A tyrosine next to the N-terminus marks the site on the target, an ABM domain-containing protein from Marinomonas, where strand and helix residues form a surface for a nanobody. All structures and binding effects described here are computed rather than measured, and they may be mistaken.

The target sequence is MYVITVVFIVYQENMEEFSTLVNKQAVDSLTKESECHLFDVAVGEGNGTTVPFFLYEIYSTKASFDAHLASDHFSDFSDKTASMVVKKDVQAWNKIN

The starting nanobody is QVQLVESGGGLVQAGASLRLSCAASGSYLDDAYIVRGWYRQAPGKQRELVAAIAIDTGVTNYADSVKGRFTISRDRAKNMVYLQMNSLKPEDTAVYYCNFRAYLGFSDENSWGQGTQVTVSS

Folding the sequences together gives this model.
């Protein structure tokens, strides 16, 4: 299986709205994509200016993740959150267990 | 960065076909997680996804309203993306924009063309 990790660094003032949007993205991914098997969201400790969010996602294959990137719900999430995010880091892994 | 040029729009009657083209030039054309697509916006409406294609794998996605009528394709050697639009309806009237997204580690490229008008008369 194909694992995706994402770290979002989010402006503190956008934390609540970002949390709502990323949770909707998690639900949409799990319900609309048969090849999305897990989409967990965690929030880290903020520093008063920014707050980190960590996403752990599992897809069947790289092509399954490409389908996620091409989806309406990903496009909508990306457009609505672009101004809320200081930076993001996306990494891909192959699951070994 | 990435520059996008659309062509192929115009005025046609319902039931006709059109083919839109989008040429991409600039940096980052070889990145691993490139998704290219077509969006459209009718007057007074929000912009909506029409079709998208992942360049590496060829995986596609279509809006329900265009499935079976529109086909997105790519020519990787020419950095071209096409939208074949068959059986056009008046409700397909919109400005069509091509889009380029590269989804790298800590970088994010999201570029838009200037748009091409498609008008379908009844």
């Amino acid at each position: 299986m194909y694992v995706i990790t994402v770290v979002f660094i989010v402006y503190q003032e956008n934390m609540e709205e970002f949390s709502t949007l990323v949770n909707k993205q998690a639900v949409d991914s799990l319900t609309k994509e048969s090849e999305c098997h897990l989409f967990d969201v965690a929030v880290g400790e903020g520093n008063g200016t920014t707050v980190p969010f960590f996403l752990y996602e599992i897809y069947s294959t790289k092509a399954s993740f490409d389908a996620h990137l091409a989806s309406d719900h990903f496009s909508d999430f990306s457009d609505k959150t672009a101004s809320m995010v200081v930076k993001k880091d996306v990494q891909a892994w192959n699951k070994i267990n | 960065q990435v520059q996008l040029v659309e062509s192929g729009g115009g005025l046609v009657q319902a039931g006709a076909s059109l083919r839109l083209s989008c040429a991409a030039s600039g940096s980052y054309l070889d990145d691993a997680y490139i998704v290219r697509g077509w969006y459209r916006q009718a007057p007074g409406k929000q912009r909506e996804l029409v079709a998208a294609i992942a360049i590496d794998t060829g995986v596609t996605n279509y809006a329900d309203s265009v499935k079976g009528r529109f086909t997105i394709s790519r020519d990787r050697a020419k950095n071209m993306v096409y939208l074949q639009m068959n059986s056009l309806k008046p409700e397909d009237t919109a400005v069509y924009y091509c889009n380029f997204r590269a989804y790298l580690g800590f970088s994010d490229e999201n570029s838009w063309g200037q748009g091409t008008q498609v008008t379908v008369s009844s």

Numbering is sequential along each chain. Every swap is made in the binder, on the best design so far, called the template.

The first trial, A54Y+V59M+F106Q, alters CDR2 and CDR3. Binder A54 rests on target D66, V59 on target A63, D66 and A67, and F106 on target D89. Against the template, the variant is predicted to be a far poorer binder. No reliable pose emerges. Larger CDR2 side chains may crowd the helix, though no swap is tested alone.

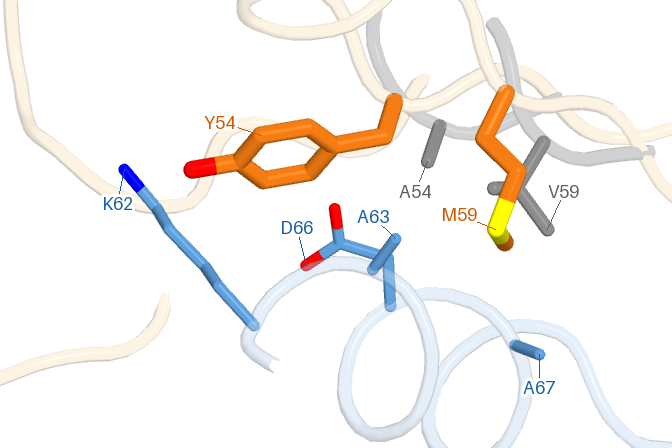
V59M and A54Y near target K62, A63, D66 and A67, with old side chains gray, new ones orange and target residues blue. Only one of the repeated predictions is pictured each time, with dashes for its possible hydrogen bonds; the text follows the consensus of the predictions, so the two can differ.

In V35Y+T57Y+L104V, V35 of CDR1 starts against target L69 and A70, T57 of CDR2 hydrogen-bonds to target D66, and L104 of CDR3 grazes target V90. What these swaps do in the model is reduce binding. The pose is uncertain, but tyrosines may be too bulky for such close quarters.

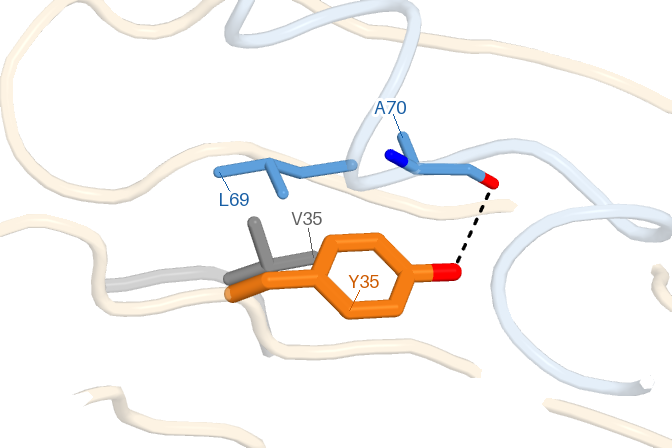
V35Y beside target L69 and A70.

A32P changes a CDR1 alanine that only brushes target K62. Given this swap, the variant is expected to far surpass the template in binding, and it becomes the new template. The backbone of P32 hydrogen-bonds to target K62, and binder Y103 gains a backbone bond to target K88, although binder Y39 loses its bond to target S75. Proline restricts backbone rotation and plausibly holds CDR1 in a suitable shape.

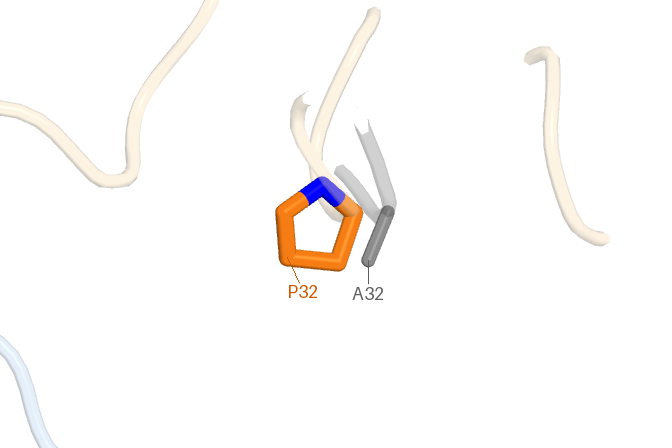
A32P, with no target residue close enough to be drawn.

R101G removes a CDR3 arginine that lies against target S75 and forms a salt bridge with target D79. In simulations, the variant binds far less favorably than the template. It finds no dependable pose. This lone swap suggests that the arginine is an anchor, though glycine may also loosen the loop.

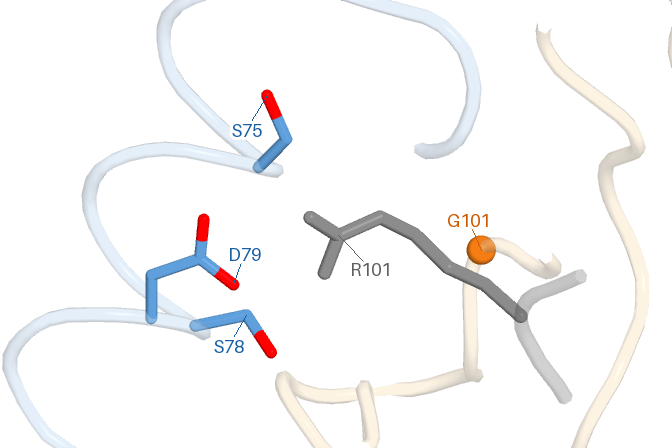
R101G laid onto the earlier pose, with target S75, S78 and D79.

A52L+Y103F+D108S follows. A52 of CDR2 scarcely reaches target A70. In CDR3, Y103 nestles among target F65, L69, F74, K88 and V90, while D108 bonds to target S78 and pairs with the charge of K88. Predicted affinity is severely compromised. L52 now meets target A70 and F103 keeps the tyrosine's contacts, but S108 offers target K88 only a neutral hydrogen bond. The missing salt bridge is one plausible cause.

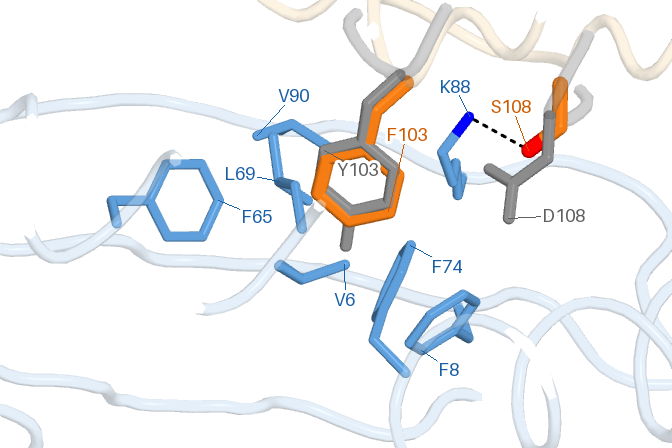
Y103F and D108S with target F65, L69, F74, K88 and V90.

In Y28G+F106S+S107K, Y28 of CDR1 has no lasting target contact. F106 leans on target K87 and bonds backbone to backbone with K88, which binder S107 barely reaches. Set beside the template, the variant is predicted to bind tighter, and all three swaps are carried forward. S106 keeps the backbone bond without the ring, and K107 hydrogen-bonds to the backbone of target V85. Lysine's reach may help secure the loop, but the gain belongs to the group.

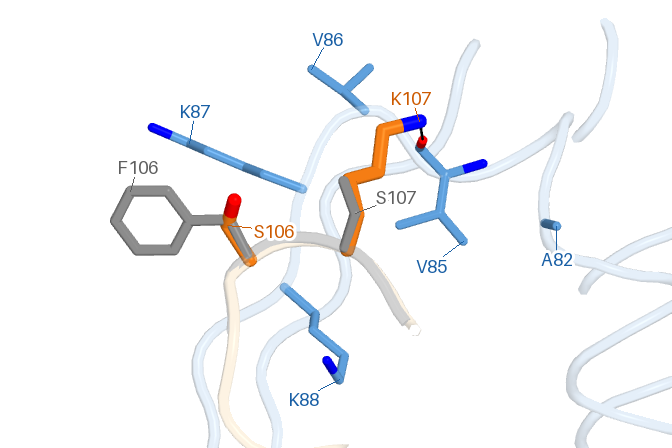
F106S and S107K near target A82, V85, K87 and K88.

T57F+Y103G+S106G replaces the threonine lying on target A63 and D66, the tyrosine in the hydrophobic patch, and the serine bonded to the target K88 backbone. Against the template, this is predicted to leave a far poorer binder. F57 meets target K62 and A63, and G106 retains the backbone bond, but G103 keeps only a faint touch on target V90. Uncovering the patch probably costs much of the binding.

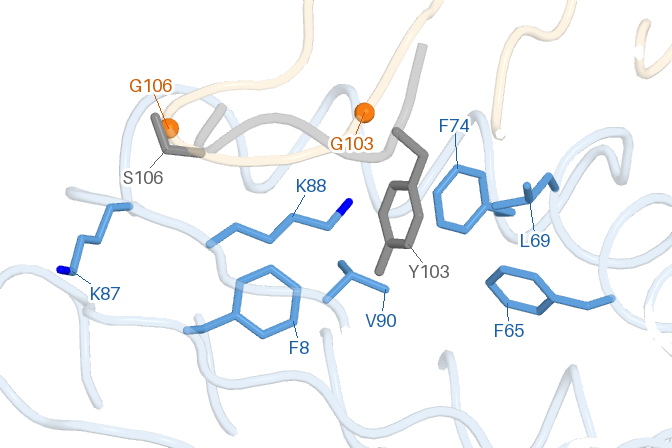
Y103G and S106G with target F65, L69, F74, K88 and V90.

D56E+T57V+R101G involves three polar contacts: the CDR2 salt bridge from D56 to target K62, the T57 bond to target D66, and the R101 bridge to target D79. The modelled effect is to reduce binding sharply. No trustworthy pose results. R101G does similar damage alone, so little can be concluded about the other swaps.

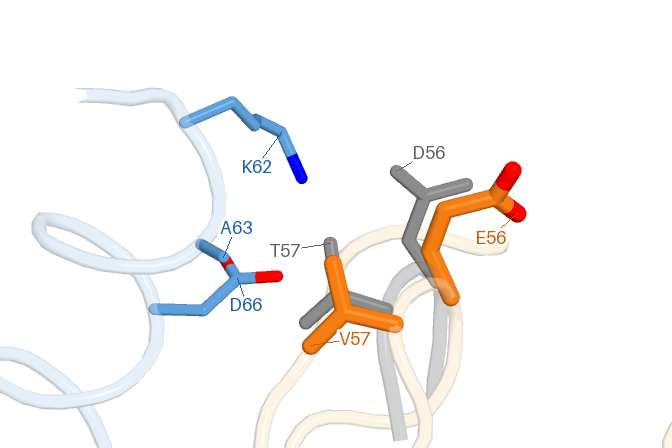
T57V and D56E laid onto the earlier pose, with target K62, A63 and D66.

A54V+V59S+N61P lies wholly in CDR2, where A54 touches target D66, V59 covers target A63 and A67, and N61 bonds to the backbone of target A70. Given these swaps, the variant is expected to fall far short of the template. The pose shifts, none of the new residues holds a steady contact, and binder P32 and Y33 let go of target K62. Proline cannot donate asparagine's hydrogen bond and serine is less hydrophobic than valine, which may together release the helix.

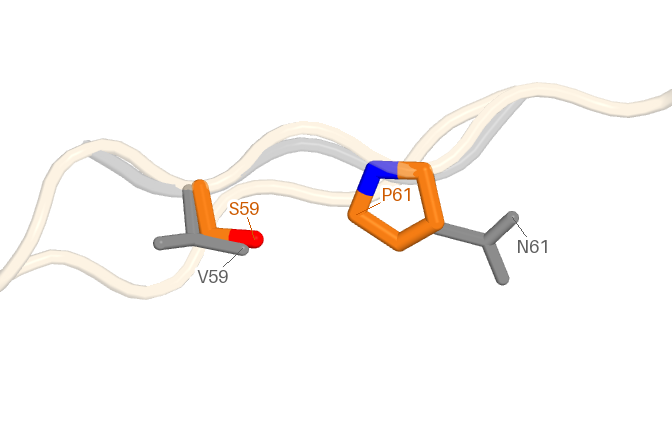
V59S and N61P, with the old binder laid onto the new pose and no target residue close enough to be drawn.

N61R changes only the asparagine bonded to the target A70 backbone. In simulations, the variant binds about as favorably as the template, which is retained. R61 preserves that bond and adds packing and a salt bridge with target D72. The cost of desolvating and ordering a long, charged side chain may cancel the benefit.

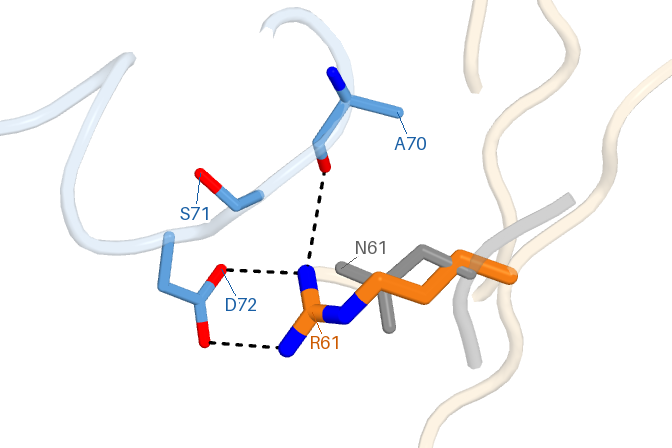
N61R with target A70, S71 and D72.

A54R+V59I+K107W alters the contacts of A54 with target D66, V59 with target A63 and A67, and K107 with target V85. Predicted affinity is heavily compromised. The binder docks differently: R54 reaches target S75 and D79, I59 has no stable partner, and W107 lies on target A82, V85 and K88. These new contacts apparently fail to replace the original fit.

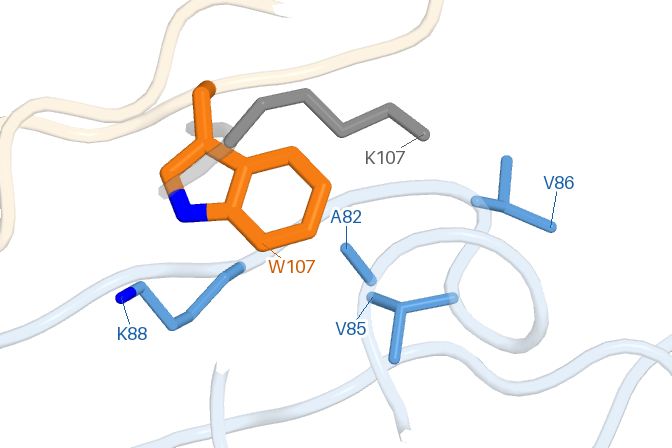
K107W with target A82, V85, V86 and K88.

In Y33R+V59A+K107N, Y33 of CDR1 begins hydrogen-bonded to target Y2 and pressed against K62, F65 and L69. V59 and K107 have the partners just described. Compared with the template, the variant is predicted to bind far more weakly. Its pose is unresolved, but arginine would seem ill suited to a hydrophobic surface beside a lysine.

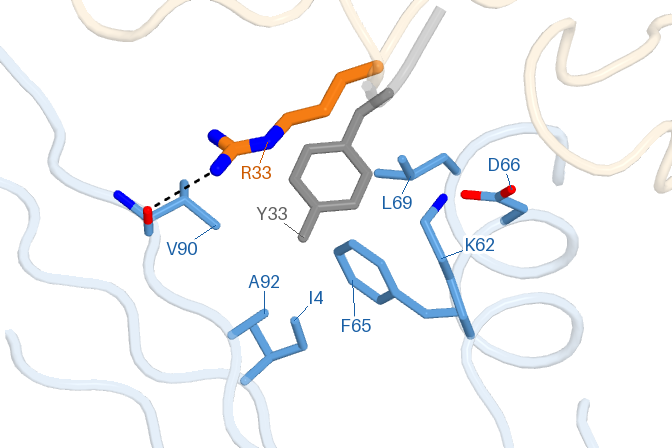
Y33R near target K62, F65, L69 and V90.

Y33W+V59I+G105E changes the same tyrosine and valine, along with a CDR3 glycine whose backbone bonds to target K88. Against the template, the result is predicted to be a poorer binder. W33 keeps the bond to target Y2 and the packing on F65 and L69, exchanging K62 for V90 and A92. I59 and E105 preserve their predecessors' contacts. Binder R101 slips off target S75, but the contacts do not clearly explain the decline.

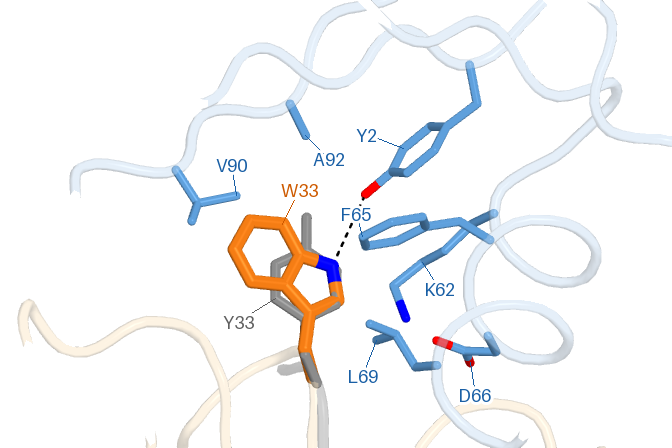
Y33W with target Y2, K62, F65, L69, V90 and A92.

Y33M+R101K+D108S replaces the tyrosine bonded to target Y2 and the residues bridging to target D79 and K88. What this does in the model is greatly reduce binding. M33 touches target F65 and V90 without bonding to Y2, while K101 and S108 hardly reach their partners. Binder Y103 also loses target F65 and K88. Positive charge alone seems insufficient at position 101, although the other swaps confound that reading.

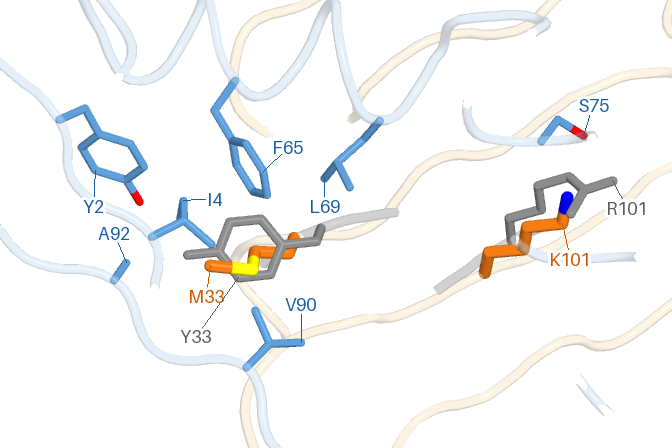
Y33M and R101K with target Y2, F65, L69, S75 and V90.

N61L+Y103N+L104W alters the asparagine bonded to target A70, the tyrosine covering the hydrophobic patch, and a leucine skimming target K88 and V90. Given these swaps, binding is expected to fall well below the template's. L61 cannot make the hydrogen bond, and N103 retains packing only on target L69 and F74. W104 spreads over target V90, Q91 and A92, apparently without making up the losses.

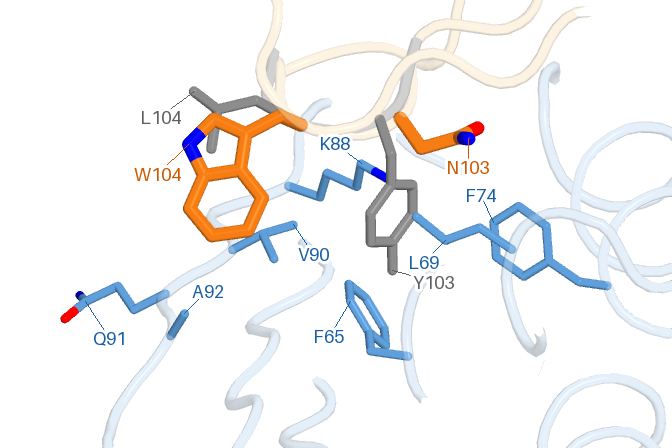
Y103N and L104W with target F65, L69, F74, V90 and A92.

In V35L+G105W+K107I, V35 starts on target L69 and A70, G105 bonds to target K88, and K107 to target V85. In simulations, the variant binds far less favorably than the template. L35 keeps only target A70, W105 and I107 make no persistent contact, and binder D108 and N110 lose their bonds to target S78 and D79. The bulky hydrophobic replacements may pull CDR3 out of position.

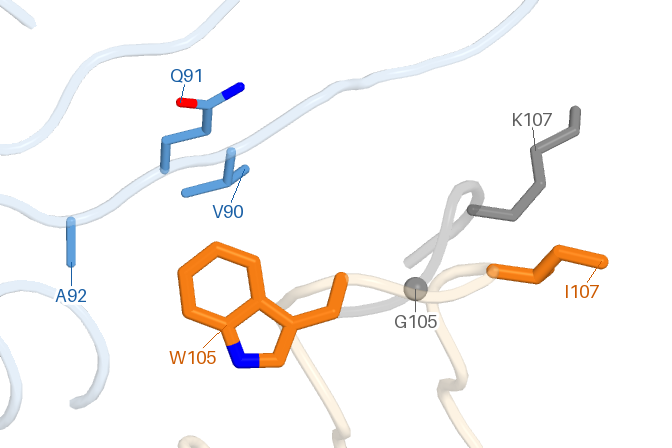
K107I and G105W near target V90, Q91 and A92, with the old binder laid onto the new pose.

The best design overall carries Y28G+A32P+F106S+S107K. It has a confidently modelled interface and is predicted to bind far better than the starting nanobody.

Its sequence is QVQLVESGGGLVQAGASLRLSCAASGSGLDDPYIVRGWYRQAPGKQRELVAAIAIDTGVTNYADSVKGRFTISRDRAKNMVYLQMNSLKPEDTAVYYCNFRAYLGSKDENSWGQGTQVTVSS

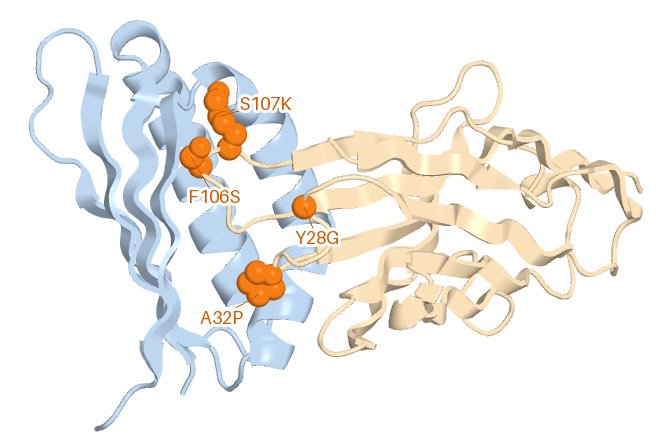
The final complex, with the target pale blue, the binder pale orange and side chains that differ from the start as orange spheres.

For this target, the predictions favor tyrosines at binder positions 33 and 103 over the hydrophobic surface around target F65 and L69, with compact V35 alongside. They favor proline at 32 and arginine at 101, facing target D79, the two preferences supported by single swaps. Evidence from combined swaps suggests keeping D108 against target K88, small residues at 105 and 106 where the backbone bonds to that lysine, and K107 within reach of target V85.

In CDR2, the predictions favor modest side chains at 54, 57 and 59 against the helix, with D56 paired to target K62 and a hydrogen-bond donor, asparagine or arginine, at 61. They disfavor adding bulk against the helix, stripping away either aromatic ring, and giving up the CDR3 salt bridges, even when a replacement makes new contacts of its own.